# Tuning an antibody Fv against an EthD domain-containing protein

The target is an EthD domain-containing protein from Actinomycetes.

Target sequence: MIKYIALYKRPADAEDFDEKYFGSHLPLIDRTPGLLRQEVAHVTRTYVPGFLGDAEPYLIAELYFESEAAMKAAFKSPEWQAGGANLTEIGGMDLVAMFAAEIKEEL

Starting Fv, with each chain numbered sequentially: VH: QITLKESGPTLVKPTQTLTLTCTFSGFSLTEEGVYVSWIRQPPGKALEWLASIDWDDDKYNNPSLKSRLTVTKDTSKNQVVLTMTNMDPVDTATYYCARVDMILNFFPIFTVWGQGTLVTVSS VL: DIQMTQSPSSLSTSVGDRVTITCRASQGILVNLAWYQQKPGKAPKLLIYAASFLQSGVASRFSGSGSGTDFTFTISSLQPEDVATYFCQQYKNYPWTFGQGTKLEIK

All structures and binding effects here are computed predictions, and experiments might show something different.

## 1. Light N32D + S52R

What happens when CDR-L1 gains an acid and CDR-L2 a base, through light N32D + S52R? The variant is predicted to bind more tightly than the start and becomes the best design so far.

Light N32 only grazes target Q81 and A85, whereas the aspartate packs against Q81 and hydrogen-bonds to it. Light S52 has no lasting partner, but the long arginine reaches target D94 to form a salt bridge. These polar gains probably outweigh heavy M102 losing contact with target Q81, though their shares cannot be separated.

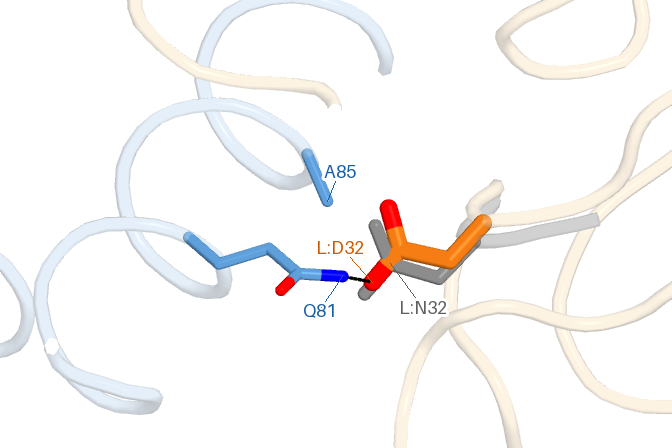
Light N32D beside target Q81 and A85, with the old side chain gray, the new one orange and target residues blue. Dashes in these pictures mark polar contacts in a single prediction; the text counts only contacts that most of the models share.

## 2. Heavy F106I + light A50L

Do branched hydrophobic side chains suit CDR-H3 and CDR-L2? Heavy F106I + light A50L is strongly disfavored by the calculation.

Heavy F106 lies against target W80, G84, M93 and M98, while light A50 just brushes target T88. The variant cannot be placed reliably on the target. Isoleucine may cover the ring's broad patch poorly, or leucine may crowd its surroundings.

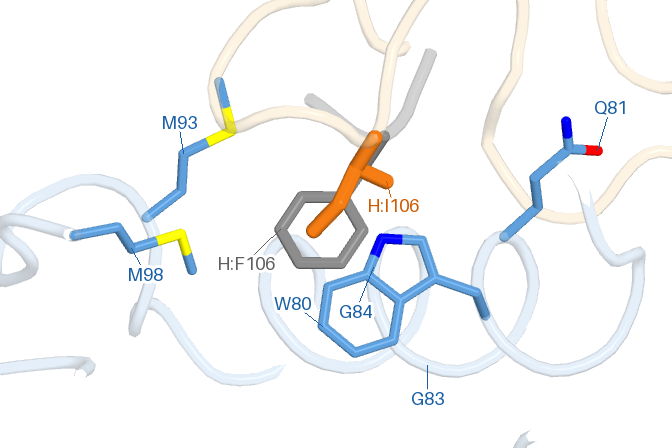
Heavy F106I with target W80, G84, M93 and M98.

## 3. Light R52S + F53H

How does CDR-L2 fare with light R52S + F53H? It is predicted to bind more weakly than the best design so far.

Serine gives up the salt bridge to target D94. Histidine hydrogen-bonds to that aspartate, but loses the phenylalanine's packing against target T88 and M93. Heavy P108 and light L30 also shed contacts, so the new bond seems too little compensation.

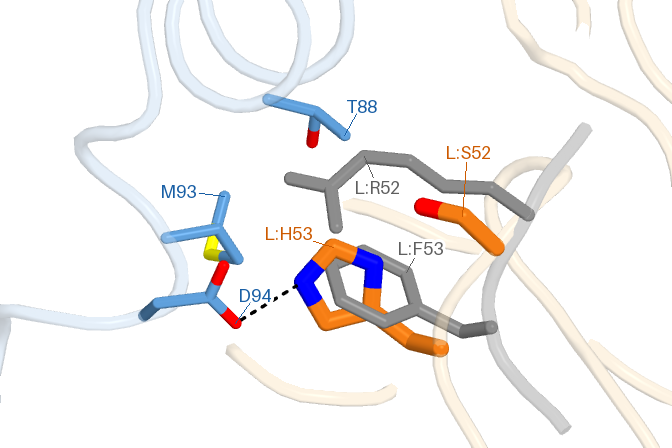
Light R52S + F53H with target T88, M93 and D94.

## 4. Light V31K

Is a long, charged side chain useful in CDR-L1, as in light V31K? This variant is predicted to bind far more weakly.

The valine nestles against target A85, T88 and E89. Lysine might seem a natural partner for that glutamate, yet no dependable binding arrangement emerges. This stretch of helix probably needs a compact, nonpolar neighbor more than an opposite charge.

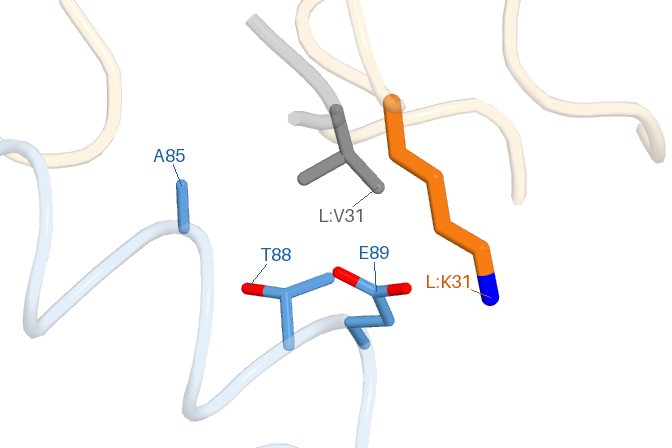
Light V31K with target A85, T88 and E89.

## 5. Light R52K + F53I

What about light R52K + F53I, which preserves both charge and hydrophobicity in CDR-L2? The calculation disfavors the pair.

Lysine only skims target T88 and does not reproduce the arginine's salt bridge to D94. Isoleucine loses the ring's hold on target T88 and M93, and light L30 leaves target E89. Reach and shape appear to matter here, beyond chemical class.

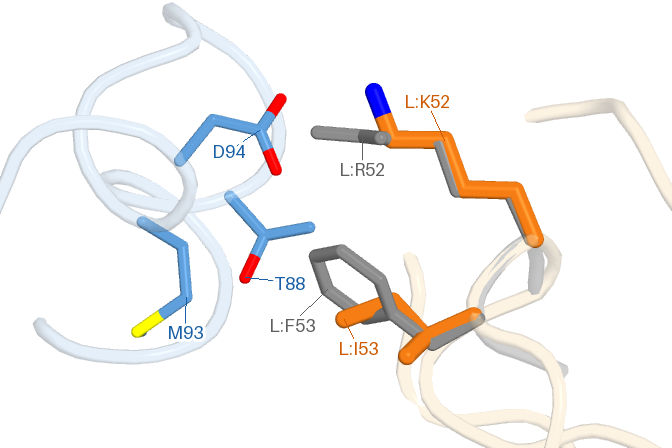
Light R52K + F53I with target T88, M93 and D94.

## 6. Heavy L104F + F106L

Can leucine and phenylalanine trade places within CDR-H3? Heavy L104F + F106L is predicted to bind much more weakly.

Before the swap, heavy L104 touches target M93 and heavy F106 spans target W80, G84, M93 and M98. Afterward the complex is too uncertain to read. The loop's composition is unchanged, which suggests that the ring's location matters.

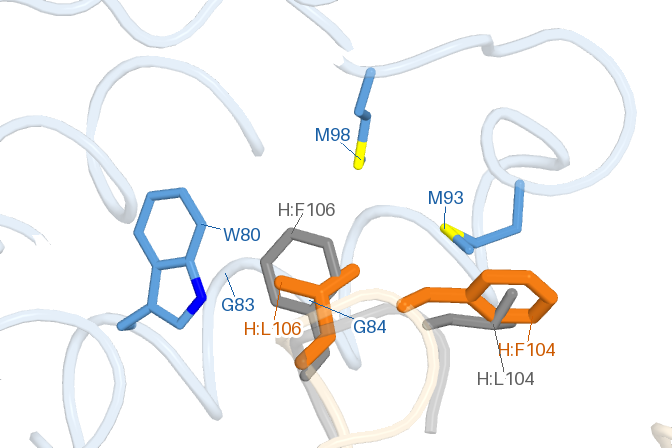
Heavy L104F + F106L with target W80, G84, M93 and M98.

## 7. Heavy F107G

What follows when heavy F107G removes a CDR-H3 side chain? The variant is heavily disfavored by the calculation.

The phenylalanine rests on target G84 and M93, and without it no convincing complex forms. A glycine in the target's helix leaves backbone exposed for a flat ring to cover. The mutation removes that cover and may also loosen the loop.

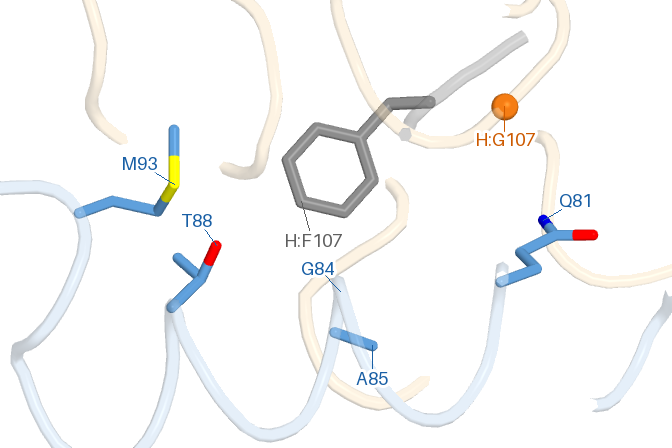
Heavy F107G with target G84, A85, T88 and M93.

## 8. Heavy Y35P + F107S

How does the Fv respond when heavy Y35P + F107S replaces rings in CDR-H1 and CDR-H3? Predicted binding is far weaker.

Heavy Y35 has only a glancing contact with target K76, while heavy F107 covers target G84 and M93. Neither replacement finds a steady partner, and heavy E32 loses its salt bridge to target K72. Losing heavy F107 is a plausible cause, given variant 7, but proline could also distort the backbone.

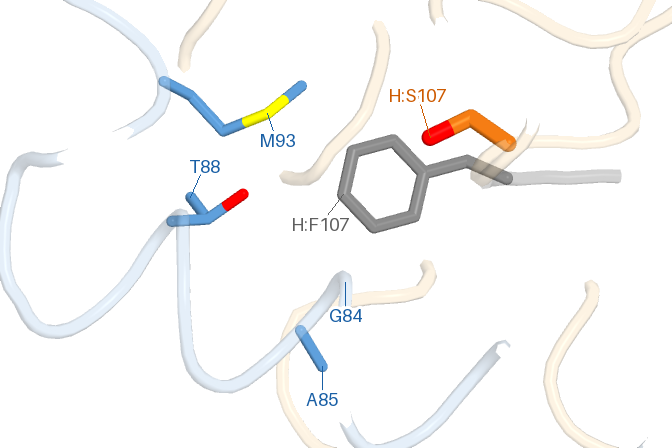
Heavy F107S with target G84, A85, T88 and M93.

## 9. Heavy W55D + F106W

What if CDR-H2 gives up a tryptophan and CDR-H3 gains one? The calculation strongly disfavors heavy W55D + F106W.

Heavy W106 keeps the phenylalanine's partners and adds target I29. Heavy D55 exchanges packing on target K76 for a salt bridge to K72, while heavy E32 loses its own bridge to that lysine. A charge pair has thus merely moved, and lost packing, including at heavy P108 and light L30, may contribute to the drop.

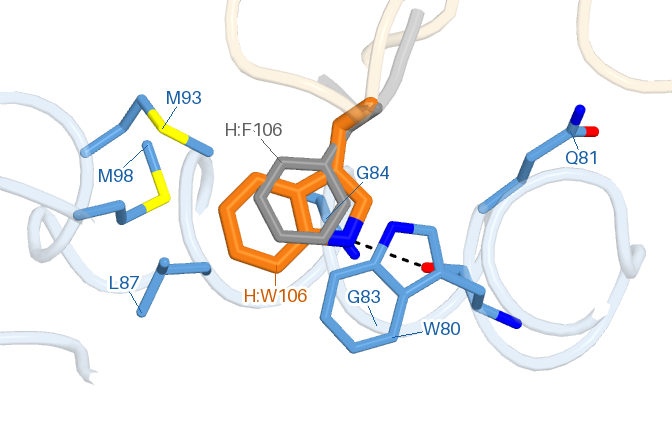
Heavy F106W with target W80, G84, M93 and M98.

## 10. Heavy T30D + L104K

What do new charges in CDR-H1 and CDR-H3 do? Heavy T30D + L104K is predicted to bind more tightly, and both mutations are carried forward.

Heavy position 30 makes no stable contact before or after. Heavy K104 leans on target M93 as leucine does, presumably through its hydrocarbon stem. Elsewhere some packing disappears, including that of heavy F106 on target M98, so the contacts do not explain the gain.

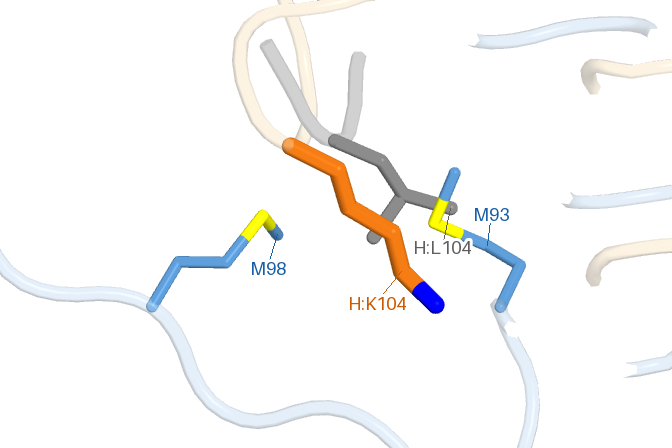
Heavy L104K with target M93 and M98.

## 11. Heavy M102F

Is there room for another ring in CDR-H3? Heavy M102F is favored by the calculation and joins the best design so far.

The methionine scarcely reaches target F75, whereas phenylalanine packs against F75 and K76. A rigid ring likely fits the aromatic neighbor and the lysine's stem better than a flexible chain does. The gain comes despite light D32 losing its packing on target Q81.

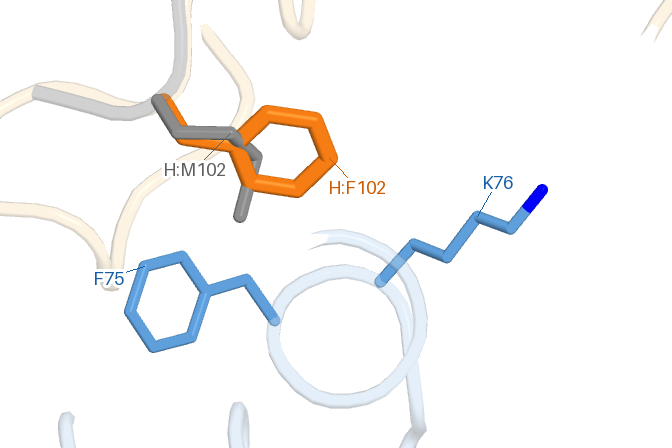
Heavy M102F with target F75 and K76.

## 12. Heavy F106W + light R52S

How does a larger CDR-H3 ring combine with a smaller CDR-L2 residue? Heavy F106W + light R52S is predicted to bind more weakly.

Tryptophan retains target W80, G84 and M93 and adds I29, G83 and L87. Serine, however, forfeits the arginine's salt bridge to target D94 and its hydrogen bond to the T88 backbone. The wider packing apparently does not repay those polar losses.

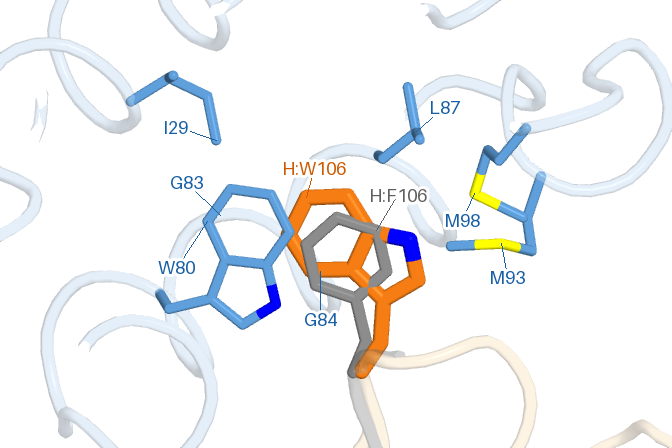
Heavy F106W with target I29, W80, G83, G84, L87 and M93.

## 13. Heavy E31D

Does shortening an acid in CDR-H1 matter? Heavy E31D leaves predicted binding about the same and is not kept.

Glutamate and aspartate alike only brush target K72. With the charge preserved at the edge of the interface, there is probably little to gain or lose.

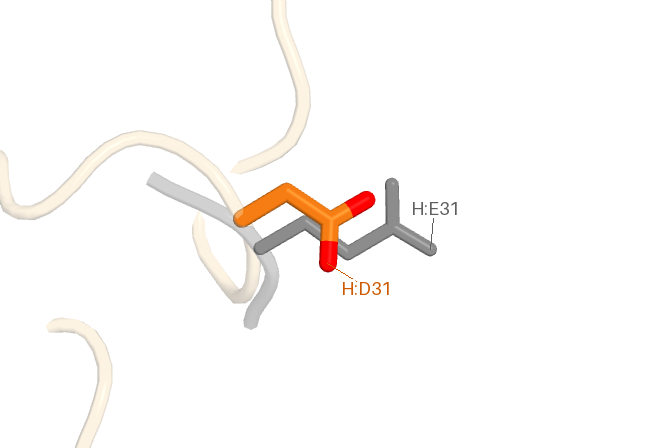
Heavy E31D, with no target residue near enough to draw.

## 14. Heavy D58G

What is the effect of removing a CDR-H2 acid with heavy D58G? The calculation finds little difference, and the aspartate stays.

Glycine loses the salt bridge to target K76, and the bridge from heavy D56 goes too. Heavy D54 also pairs with that lysine, so these acids may be partly redundant. Exposed salt bridges often add little because water competes for the charges.

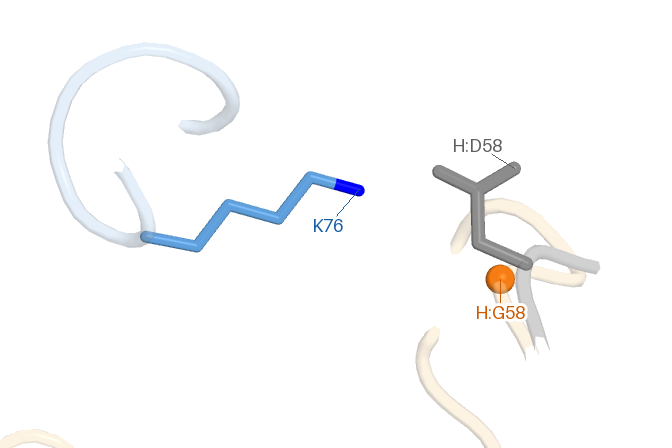
Heavy D58G with target K76.

## 15. Heavy N105I + light L30D

What comes of making CDR-H3 less polar and CDR-L1 more so? Heavy N105I + light L30D is predicted to bind about as tightly, and neither mutation is adopted.

Isoleucine replaces the asparagine's hydrogen bond to target Y4 with packing, keeps the F75 contact and the backbone hydrogen bond to W80, and adds packing on W80 and M98. Light D30 still touches target A85 but sits near the like charge of E89. A gain and a penalty may cancel, or both mutations may be neutral.

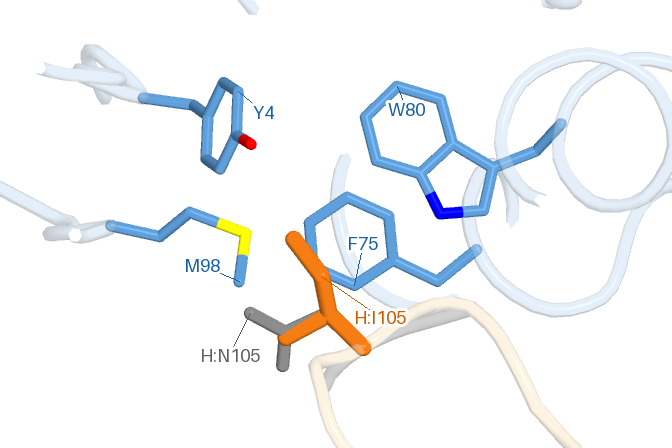
Heavy N105I with target Y4, F75, W80 and M98.

## 16. Heavy F106W + light V31F

Does extra bulk suit CDR-H3 and CDR-L1 together? Heavy F106W + light V31F is predicted to bind far more weakly.

Tryptophan again extends the ring's contacts to target I29, G83 and L87. Light F31 keeps the valine's contacts with target T88 and E89 but loses A85. That modest change hardly explains so large a drop, although a poor fit at light position 31 would agree with variant 4.

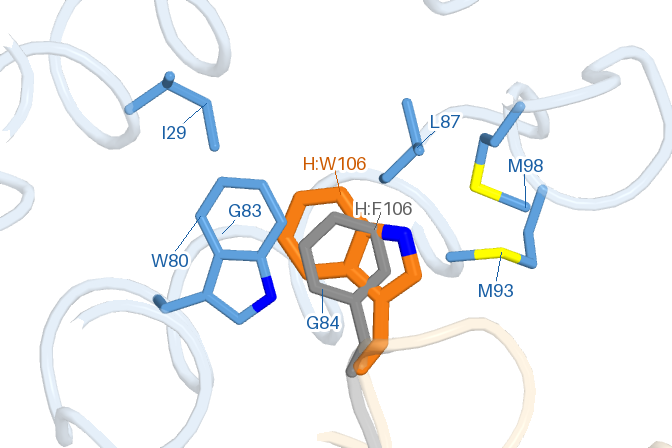
Heavy F106W with target I29, W80, G83, G84, L87 and M93.

## 17. Heavy F106Y + light D32G

What if CDR-H3 gains a hydroxyl while CDR-L1 loses an acid? Heavy F106Y + light D32G is disfavored by the calculation.

Tyrosine keeps target W80, G84 and M93 and adds G83. Glycine drops the aspartate's now faint contacts with target Q81 and A85, while light S67 gains a hydrogen bond to target E89. The contacts offer no clear cause; burying a hydroxyl or loosening CDR-L1 could each be costly.

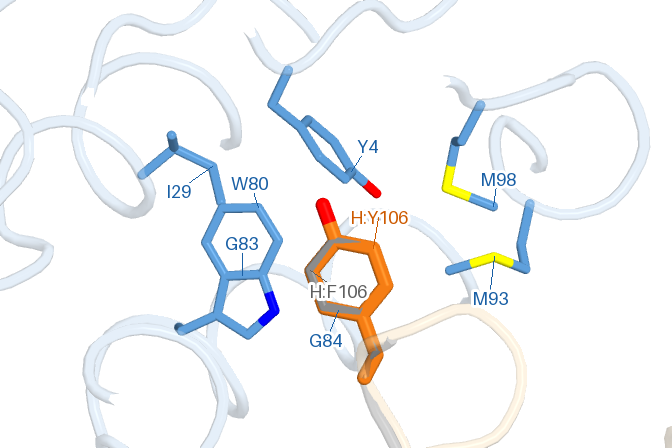
Heavy F106Y with target W80, G83, G84 and M93.

## 18. Heavy F102L + light R52S

How do smaller side chains in CDR-H3 and CDR-L2 perform? With heavy F102L + light R52S, the Fv is predicted to bind more weakly.

Leucine holds target F75 but loses the ring's contact with K76, and serine gives up the arginine's bonds to target T88 and D94. Either loss could be responsible. New packing by heavy E32 on target K72 and heavy F107 on target G84 seems insufficient to compensate.

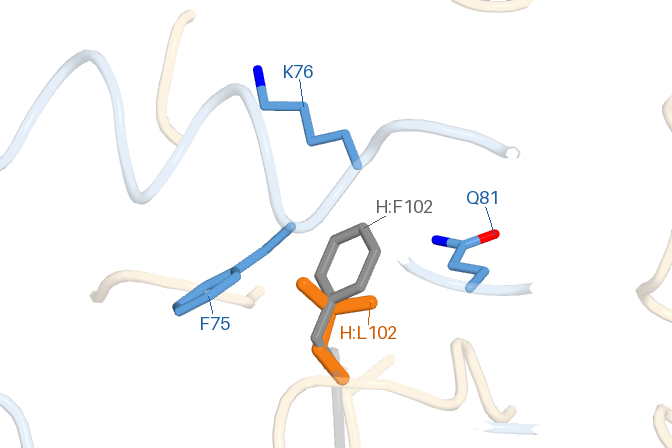
Heavy F102L with target F75, K76 and Q81.

## What this target wants from a binder

The best design overall is variant 11, which carries light N32D + S52R and heavy T30D + M102F + L104K. It is predicted to bind far more tightly than the start, with a confidently modelled interface.

Final sequence: VH: QITLKESGPTLVKPTQTLTLTCTFSGFSLDEEGVYVSWIRQPPGKALEWLASIDWDDDKYNNPSLKSRLTVTKDTSKNQVVLTMTNMDPVDTATYYCARVDFIKNFFPIFTVWGQGTLVTVSS VL: DIQMTQSPSSLSTSVGDRVTITCRASQGILVDLAWYQQKPGKAPKLLIYAARFLQSGVASRFSGSGSGTDFTFTISSLQPEDVATYFCQQYKNYPWTFGQGTKLEIK

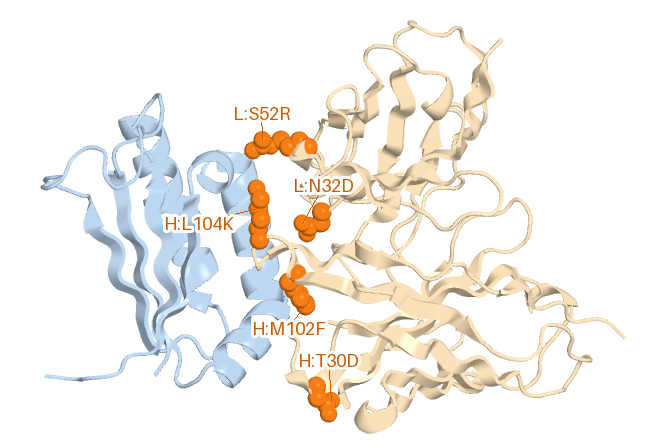
The whole final complex, with the target pale blue, the binder pale orange and side chains that differ from the start as orange spheres.

The predictions favor an aromatic CDR-H3 against the target's helices: heavy F102 on target F75 and K76, heavy F106 on target W80, G84 and M93, and heavy F107 on target M93. Single mutations support heavy F102 and F107, whereas heavy F106 is only ever changed alongside another residue. Heavy position 104 accepts lysine, and heavy N105 supplies hydrogen bonds, though isoleucine appears tolerable there.

On the light chain, the calculation prefers compact V31 against target A85, T88 and E89, long R52 reaching target D94, and aromatic F53 over target T88 and M93. Acids in heavy CDR-H2 surround target K76 beside heavy W55, although heavy D58 seems dispensable.

The predictions argue against stripping the interface rings, putting a long or bulky residue at light position 31, or giving up light R52. Extra contacts alone are a poor guide: every variant with a larger ring at heavy position 106 touches more of the target there, yet none is favored.